The target was an HTH ArsR-type domain-containing protein from Cyanobacteriota: MQSISPTIISGFHALSDPLRITILELLREQELCVCELGEALGVTGSKLSFHLKTLKDAGLVRSRQEGRWIYYGLNLAQFVALEQYLSEYRRFSQILPARPCT

The starting binder was an antibody Fv with a heavy chain (HC) and a light chain (LC): VH: EVQLVQSGAEVKKPGSSVKVSCKASGYTFTRGALHWVRQAPGQGLEWIGEIFPLTGLPNYNQKFKDRATLTVDKSTSTAYMELSSLRSEDTAVYYCARTEERWDKDTYEAIWGQGTLVTVSS VL: DIQMTQSPSSVSASVGDRVTITCKASQGIGDDLAWYQQKPGKSPKLLIYAAGKLASGVPSRFSDSGSGTDFTLTISSLQPEDFATYFCQQYYGDTETFGGGTKVEIK

Modelled complex:
Amino acid sequence: MQSISPTIISGFHALSDPLRITILELLREQELCVCELGEALGVTGSKLSFHLKTLKDAGLVRSRQEGRWIYYGLNLAQFVALEQYLSEYRRFSQILPARPCT
Amino acid sequence: EVQLVQSGAEVKKPGSSVKVSCKASGYTFTRGALHWVRQAPGQGLEWIGEIFPLTGLPNYNQKFKDRATLTVDKSTSTAYMELSSLRSEDTAVYYCARTEERWDKDTYEAIWGQGTLVTVSS
Amino acid sequence: DIQMTQSPSSVSASVGDRVTITCKASQGIGDDLAWYQQKPGKSPKLLIYAAGKLASGVPSRFSDSGSGTDFTLTISSLQPEDFATYFCQQYYGDTETFGGGTKVEIK
């Protein structure tokens, strides 16, 4: 059994939120700055910053600074890692029956 | 002009469900968040939850999590709030509201529907 | 949830009076506070957001002070159209809550 990356837990935690999923959907086609995300979502800067930090700490997004603006984009490598983790459950050819409880 | 037009008043019996609609116009429906708020007669405002029309994903006030369902239909630019297992204390005016954050102007806007009276009585 | 405690519940005042209304949050909310005006039979109307910024078209006699947990709405010179109920709202975090409201009545 492979060692499980610590970011697997944080990755699924970060995906488990309506606003964070909506942020990721906005980022599917292009990088966006914080102001573009906030306007598209109708949320405050403090709320958005909290959720962006959660996504970034989970490795699902990365940021870059261009001038005075911070842009966010998807980190596809982490999406591959989460997908690979889930696919390992399908690689099992057999699940043993439970032993009887007494 | 941004407008939120809600469905008409309803009278319901305890134990039944109600579904209130909120039709949006004058803006791109998938931008912003839609909120649902209720106000019992002579009482204050109570937040039920929000929905992001882009994804159709909601967040709920924990008090309503087991009874409320928020949905959107993007093709008709309409949001819905359904409340099940109605009780007499659910008698209230139900509002939908839209929020918009304009970061370039550091402004915040909130536009409210006209409200929908739901009366729950035996 | 963040509790919003609003006081007073009502105030009797005359045209021209200075009126103050307070809201206290059960935990820090930064500047994520709004004030709404509601007249009977009408939807709430946004007056102030971000703990002090006037919404479009709102007269300058309305102002807010405070941050963190303690906030005050002030109407510097009450006008006839200002007799209404006022609510504070926090929009910090994932949930939103409102104060209990303050009815401003004619003395």
């Amino acid at each position: 059994m492979q060692s499980i990356s610590p970011t697997i837990i944080s990755g699924f935690h970060a995906l488990s939120d309506p606003l964070r999923i909506t942020i990721l959907e906005l980022l599917r086609e292009q990088e966006l700055c914080v102001c573009e995300l906030g306007e598209a979502l109708g949320v405050t800067g403090s709320k958005l910053s909290f959720h962006l930090k959660t996504l970034k700490d989970a490795g699902l997004v990365r940021s870059r600074q261009e001038g005075r603006w911070i842009y966010y984009g998807l980190n596809l490598a982490q999406f591959v890692a989460l997908e690979q983790y889930l696919s390992e459950y399908r690689r099992f050819s057999q699940i043993l029956p439970a032993r009887p409880c007494t | 002009e941004v407008q939120l037009v809600q469905s008409g008043a309803e009278v319901k019996k305890p134990g039944s469900s109600v579904k209130v609609s909120c039709k949006a116009s004058g803006y791109t429906f998938t931008r912003g968040a839609l909120h649902w708020v209720r106000q019992a007669p002579g009482q204050g405002l109570e937040w039920i939850g929000e929905i992001f029309p882009l994804t159709g994903l909601p967040n709920y006030n924990q008090k309503f999590k087991d009874r409320a369902t928020l949905t959107v239909d993007k093709s008709t630019s309409t949001a819905y709030m359904e409340l099940s297992s109605l009780r007499s204390e659910d008698t209230a005016v139900y509002y939908c509201a839209r929020t918009e954050e304009r970061w370039d102007k550091d402004t915040y806007e909130a536009i409210w529907g006209q409200g929908t009276l739901v009366t729950v009585s035996s | 949830d963040i509790q919003m405690t609003q006081s007073p519940s009502s105030v009797s005042a005359s045209v021209g009076d200075r009126v103050t209304i307070t809201c206290k949050a059960s935990q820090g909310i930064g500047d994520d506070l709004a004030w709404y005006q509601q007249k009977p039979g009408k939807s709430p109307k946004l007056l102030i957001y971000a703990a002090g910024k006037l919404a479009s078209g709102v007269p300058s006699r309305f102002s807010d002070s405070g941050s963190g947990t303690d906030f005050t709405l002030t109407i510097s010179s009450l006008q006839p159209e200002d007799f209404a109920t006022y609510f504070c709202q926090q929009y910090y975090g994932d949930t939103e809550t409102f104060g209990g409201g303050t009815k401003v009545e004619i003395k």

The site comprised a helical patch from Pro18 to Leu26 and a stretch from Val34 to His51, where two helices flanked the Gly42 to Thr44 loop. Binder residues are marked HC or LC, unmarked residues belong to the target, and numbering is sequential along each chain. All structures and binding outcomes came from computation, and none was measured.

In CDR-H2, HC Phe52, HC Leu54, HC Thr55 and HC Leu57 covered the first patch. The backbone of CDR-H1 hydrogen-bonded to that of Ala40 and Leu41, while HC Trp103 of CDR-H3 lay against both helices of the second stretch. The light chain met Thr44, Ser46, Lys47 and His51. Each design was built on the best one so far, called the baseline, and ranked against it.

The HC Glu100Ala + LC Gly93Ser design was set against the starting antibody, and its predicted binding was superior. HC residue 100, in CDR-H3, had no stable target contact in either form, and LC residue 93, in CDR-L3, kept its backbone hydrogen bond to Lys47. The differences lay elsewhere. Lys47 switched its salt bridge from HC Glu50 to LC Glu96, LC Asp32 gained a hydrogen bond to the Ser46 backbone, and HC Trp103 lost its packing with Val34 and Gly38. The benefit may have been indirect and could not be assigned to either mutation. Both were carried forward.

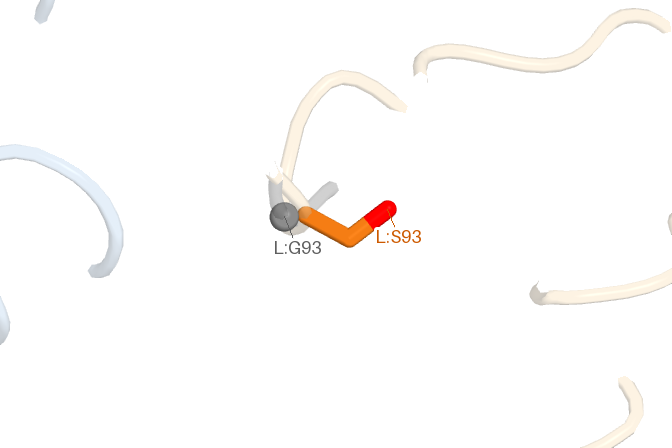
LC Gly93Ser is shown with the old side chain gray and the new one orange; target residues, blue in the close-ups, are too distant to be drawn here. These views use one predicted model apiece and draw its polar contacts as dashes; the description keeps to bonds found in a majority of the models.

The modelled interaction of the HC Ala33Trp + LC Glu96Asp design lost much strength against the baseline. HC Ala33 had formed a backbone hydrogen bond with Leu41, and LC Glu96 a salt bridge with Lys47, but the mutant could not be placed reliably on the target. An indole may have crowded the close backbone approach, or the shorter aspartate may have fallen short of the lysine. Neither mutation was kept.

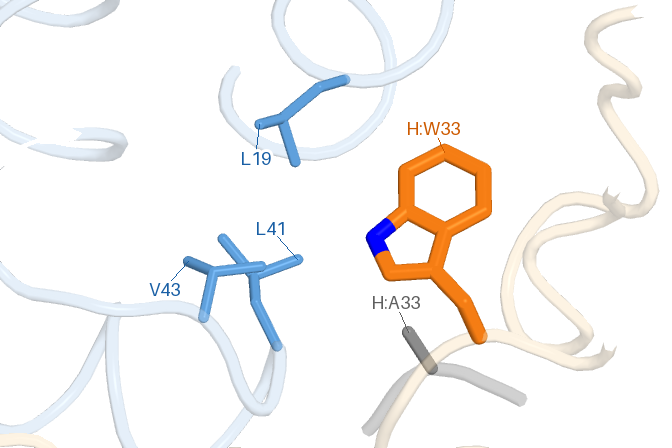
HC Ala33Trp is shown with target Leu19, Leu41 and Val43.

The HC Phe52Leu + LC Tyr92Phe change was predicted to hurt binding severely. In the baseline, HC Phe52 rested on Pro18 and Leu19, and LC Tyr92 of CDR-L3 on Ser46. The mutant gave no trustworthy bound structure for comparison. Aromatic faces pack well against proline, so loss of the HC ring was a reasonable suspect, although the LC hydroxyl was removed at the same time.

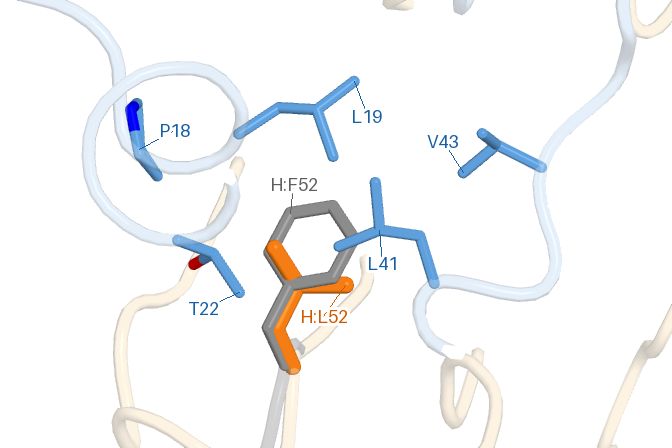
HC Phe52Leu is shown with target Pro18, Leu19, Thr22, Leu41 and Val43.

With HC Thr55His + HC Thr99Gln in place, the antibody was expected to bind far worse. HC His55 still lay against Thr22 and Glu25 but lacked the threonine's hydrogen bond to Thr22, while HC residue 99 of CDR-H3 only grazed Gly42 in either form. HC Arg31 and HC Glu101 gained contacts, but HC Phe52 left Pro18, HC Leu54 left Thr22, and HC Ala33 lost its bond to Leu41. The larger side chains may together have unseated CDR-H2.

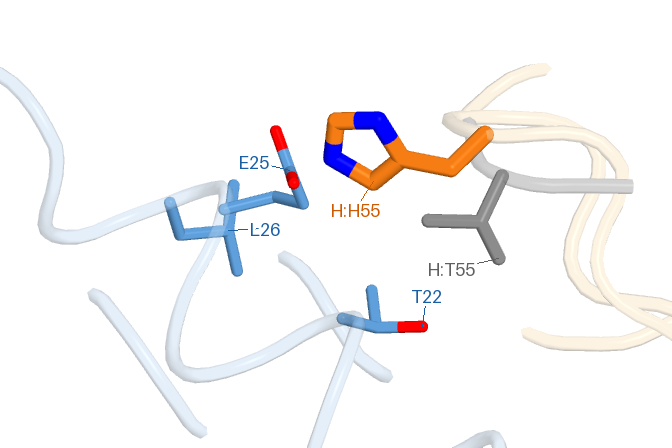
HC Thr55His is shown beside target Thr22, Glu25 and Leu26.

HC Arg31Val left the antibody about as good a binder in the prediction. The CDR-H1 arginine had packed against Ala40, whereas valine merely brushed Glu39 and Ala40. Neither the length nor the charge of arginine therefore seemed essential here. The baseline stayed as it was.

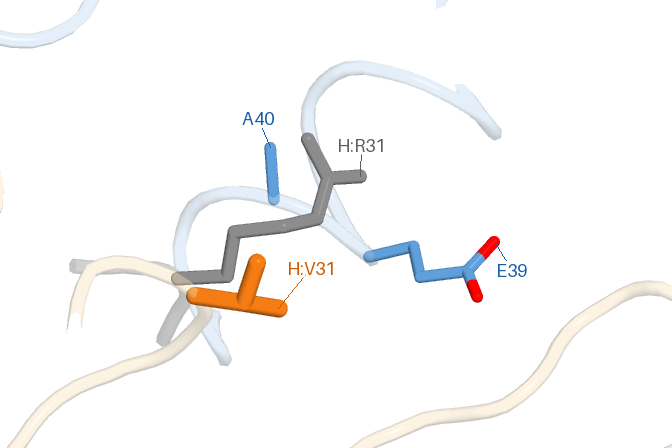
HC Arg31Val is shown beside target Glu39 and Ala40.

Compared with the baseline, the HC Asp104Lys design showed superior computed binding. The CDR-H3 aspartate had no persistent contact in the baseline, although it had sat near the like-charged Glu39 in the starting complex. Lysine reached Cys35 and packed against it. A long, positive side chain probably suited this acidic helix better than a short, negative one. This design became the baseline.

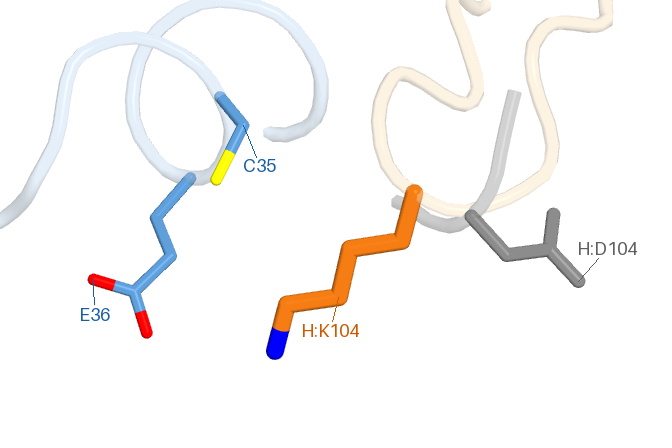
HC Asp104Lys is shown with target Cys35 and Glu36.

The interaction made by the HC Gly32Ala + LC Asp94Leu design was predicted to weaken greatly. HC Gly32 had bonded backbone to backbone with Ala40, but alanine only skimmed Ala40 and Leu41, and the adjacent bond from HC Ala33 to Leu41 also disappeared. In CDR-L3, leucine relieved the like-charge pairing with Asp17 but gave up a hydrogen bond to His51, leaving only a faint contact with Lys47. New CDR-H3 contacts did not compensate. Either a methyl group in a tight space or the missing polar bond could have been responsible.

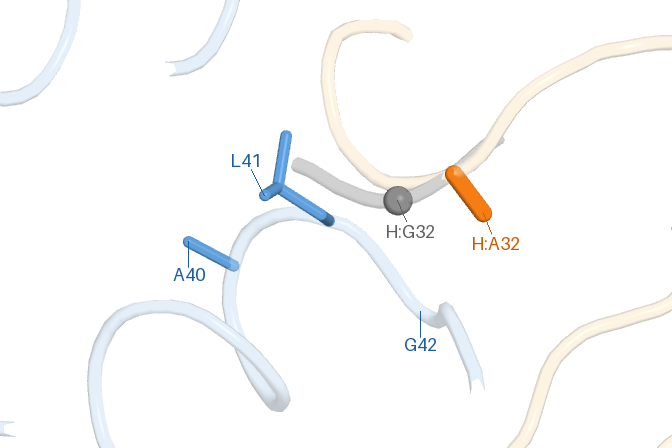
HC Gly32Ala is shown with target Ala40, Leu41 and Gly42.

The HC Thr55Val + HC Trp103Ala change badly hurt modelled binding. Valine, close to threonine in shape, preserved the packing with Thr22 and Glu25 but had no hydroxyl to bond with Thr22. HC Trp103 had covered Val34, Cys35, Gly38 and Gly45, whereas alanine reached only Cys35 and made a backbone hydrogen bond to Glu39. LC Tyr92 also slipped off Ser46. Removing the broad indole surface was probably costly, but its share of the loss was not isolated.

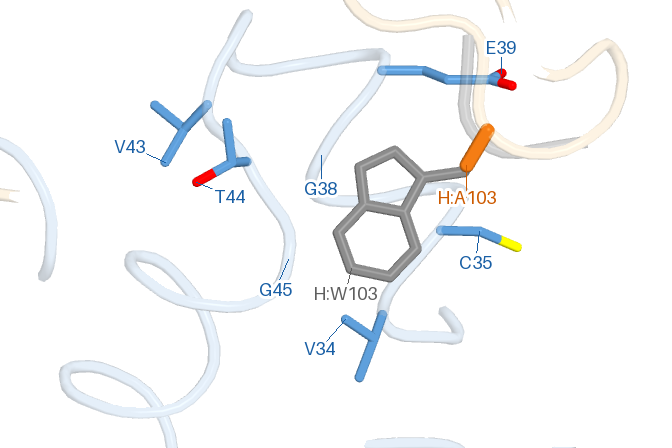
HC Trp103Ala is shown with target residues including Val34, Cys35, Gly38 and Gly45.

Carrying HC Glu101Gln + LC Asp32Arg, the antibody was expected to bind much more weakly. In CDR-H3, HC residue 101 moved its packing from Thr44 to Val43. In CDR-L1, arginine lay against Thr44 and lacked the aspartate's hydrogen bond to Ser46. Lys47 lost its links to LC Ser93 and LC Glu96 and returned to HC Glu50. The pair seemed to disturb the light chain's hold on Ser46 and Lys47, where added positive charge may have been unwelcome.

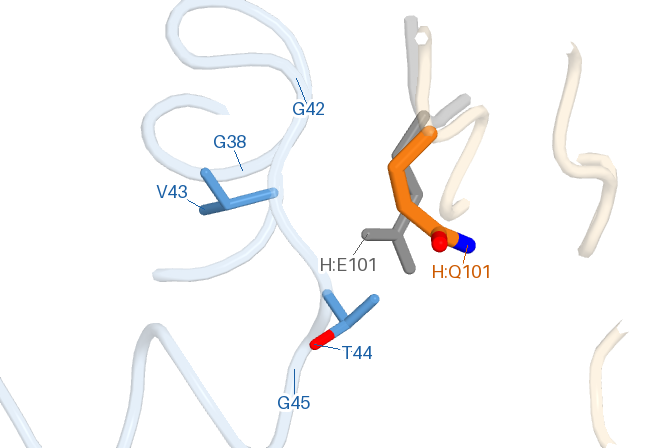
HC Glu101Gln is shown with target Gly38 and Gly42 through Gly45.

HC Arg31Thr left the antibody a weaker predicted binder and was not adopted on its own. Packing against Ala40 gave way to glancing contact with Glu39 and Ala40, while HC Trp103 gained contact with Leu48. Valine had made the same light contacts without penalty, so the contacts did not explain the decline.

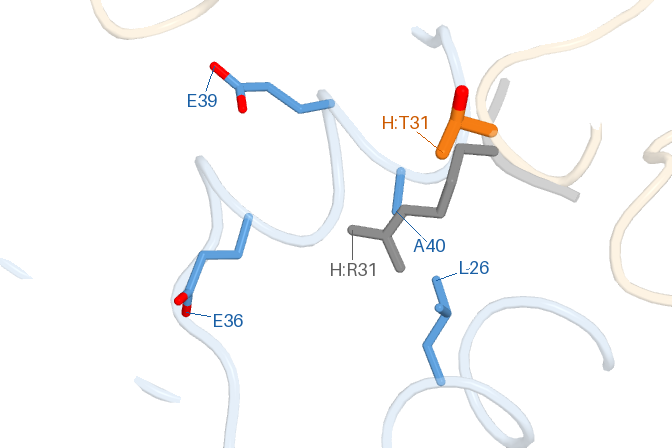
HC Arg31Thr is shown with target Leu26, Glu36, Glu39 and Ala40.

When the HC Arg31Thr + HC Phe52Trp design was set against the baseline, its predicted binding was superior. HC Thr31 scarcely reached Ala40, but HC Trp52 kept the phenylalanine's contacts with Pro18 and Leu19 and extended to Leu41 and Val43. HC Glu101 gained a backbone bond to Gly42 and packing with Val43, and HC Arg102 formed a salt bridge with Glu39. In exchange, HC Ala33 and HC Thr99 lost their hydrogen bonds to Leu41 and Gly42, and HC Asn59 left Pro18.

Because HC Arg31Thr alone had been unfavorable on the same baseline, the gain was reasonably attributed to the tryptophan. Its larger ring apparently bridged hydrophobic residues from both parts of the site. Both mutations entered the baseline.

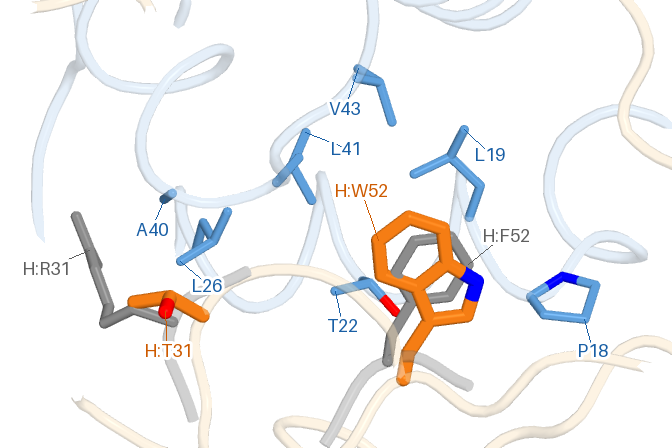
HC Arg31Thr + HC Phe52Trp is shown with target residues including Pro18, Leu19, Ala40, Leu41 and Val43.

The computed interaction of the HC Arg102His + HC Trp103Ser design fell far below that of the baseline. Histidine, shorter and mostly uncharged, lost the salt bridge and hardly met Glu39. HC Trp103 had packed against Val34, Cys35, Gly38, Glu39, Gly45 and Leu48 and hydrogen-bonded to the target backbone, whereas serine retained only Cys35. HC Lys104 also lost Glu39, and HC Trp52 lost Val43. The pair thus removed both charge pairing and buried surface, which probably explained the size of the drop.

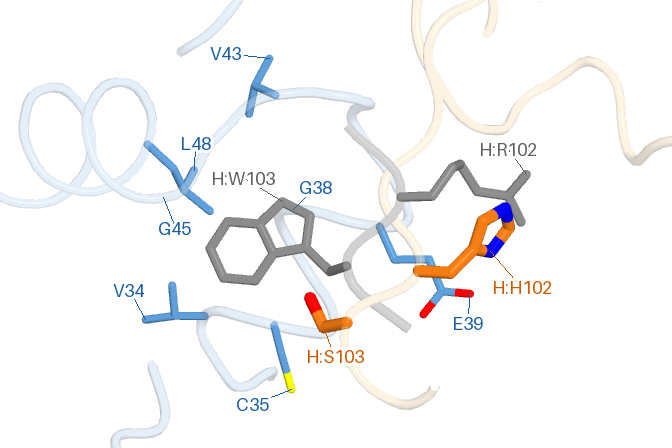
HC Arg102His + HC Trp103Ser is shown with target residues including Cys35, Gly38, Glu39 and Leu48.

The HC Thr31Trp change hurt predicted binding. Tryptophan packed against Glu39 and Ala40, where threonine had only grazed Ala40, and HC Trp52 gained contact with Thr22. These additions did not account for the outcome, which showed that more contact need not mean a better design. HC Thr31 stayed.

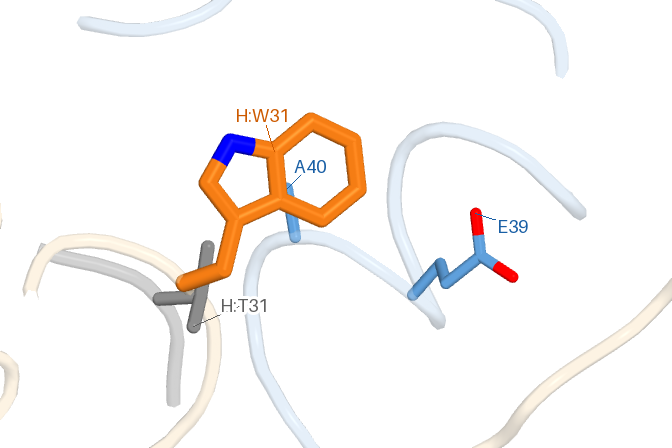
HC Thr31Trp is shown beside target Glu39 and Ala40.

With HC Trp103Tyr + LC Asp32His in place, the antibody was modelled as binding far worse. Tyrosine lay against Cys35 and Thr44 and kept the backbone bond to Glu39, but lacked the indole's wider packing and its hydrogen bonds to the Gly38 and Val43 backbone. LC His32 lost the bond to Ser46 and kept only a trace of the Thr44 contact. Tyrosine may have been an incomplete substitute, although the LC mutation could also have caused the decline.

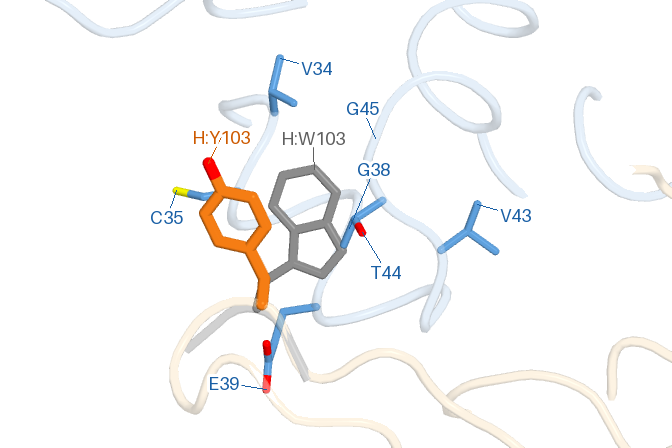
HC Trp103Tyr is shown with target residues including Cys35, Gly38, Val43 and Thr44.

HC Glu101Ser left the antibody a far weaker binder in the prediction. Glutamate had lain along Val43 and Thr44 while its backbone bonded to Gly42, but serine made only marginal contacts with Gly38, Glu39, Gly42 and Val43. Although HC Trp52 and HC Thr99 gained hydrogen bonds, HC Arg102 lost its salt bridge, HC Trp103 left Val34, and HC Trp52 left Val43. This single mutation suggested that glutamate helped to position its neighbors as well as covering the target loop.

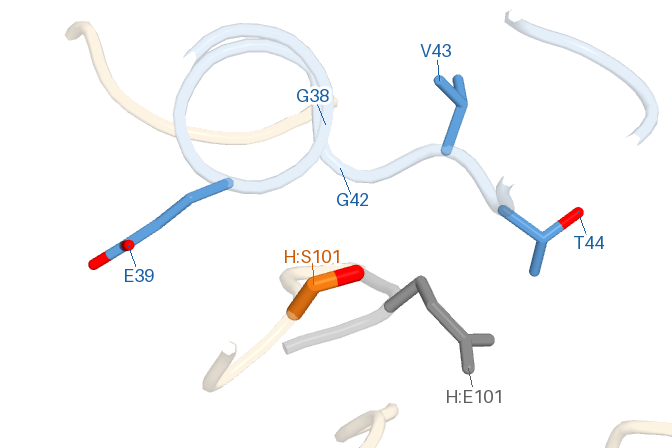
HC Glu101Ser is shown with target Gly38, Glu39, Gly42, Val43 and Thr44.

Set against the baseline, the HC Pro58Ile + HC Arg102Lys design had greatly inferior predicted binding. Lysine preserved the salt bridge with Glu39. HC Pro58 of CDR-H2 had only brushed Pro18, and isoleucine made no lasting contact. However, HC Trp52 came away from Pro18 and Leu19, and the backbone bond of HC Gly32 shifted from Ala40 to Leu41. Proline may have maintained the shape of CDR-H2, though a cost from the lysine could not be excluded.

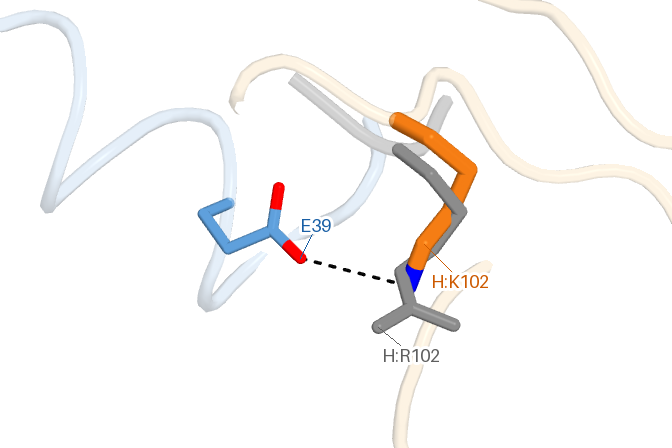
HC Arg102Lys is shown beside target Glu39.

The best design of the series carried HC Arg31Thr + HC Phe52Trp + HC Glu100Ala + HC Asp104Lys + LC Gly93Ser. Its interface was modelled with confidence, and its predicted binding was far better than that of the start. Its sequence was: VH: EVQLVQSGAEVKKPGSSVKVSCKASGYTFTTGALHWVRQAPGQGLEWIGEIWPLTGLPNYNQKFKDRATLTVDKSTSTAYMELSSLRSEDTAVYYCARTAERWKKDTYEAIWGQGTLVTVSS VL: DIQMTQSPSSVSASVGDRVTITCKASQGIGDDLAWYQQKPGKSPKLLIYAAGKLASGVPSRFSDSGSGTDFTLTISSLQPEDFATYFCQQYYSDTETFGGGTKVEIK

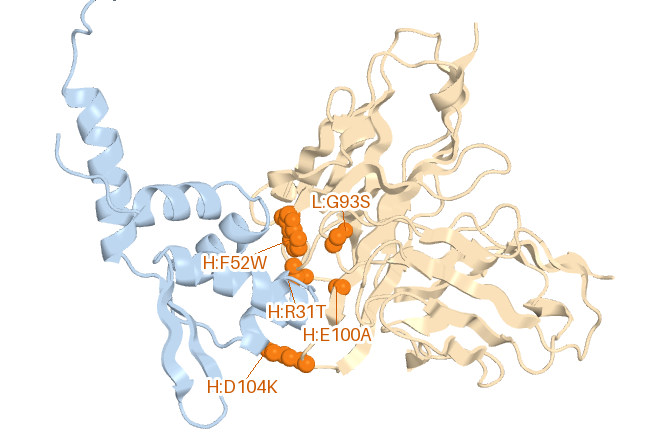
The whole final complex is shown with the target pale blue, the binder pale orange and the side chains that differ from the start as orange spheres.

The predictions favored a binder built around broad aromatic side chains, with HC Trp52 spanning Pro18, Leu19, Leu41 and Val43, and HC Trp103 covering the surface around Gly38 and Gly45. They favored glutamate at HC 101 along the target loop, and long, positive side chains at HC 102 and HC 104 near Glu39. The preferred design also kept HC Gly32 for a close backbone approach to Ala40, leucines at HC 54 and HC 57 on the first helical patch, and short hydrogen-bonding side chains at HC 55, LC 32 and LC 94 for Thr22, Ser46 and His51.

The clearest changes to avoid were serine at HC 101 and tryptophan at HC 31, where even the retained threonine appeared to be a passenger. On the less certain evidence of paired mutations, the predictions also disfavored shrinking either aromatic anchor, enlarging HC Gly32 or HC Ala33, and replacing HC Thr55, HC Pro58 or LC Asp32.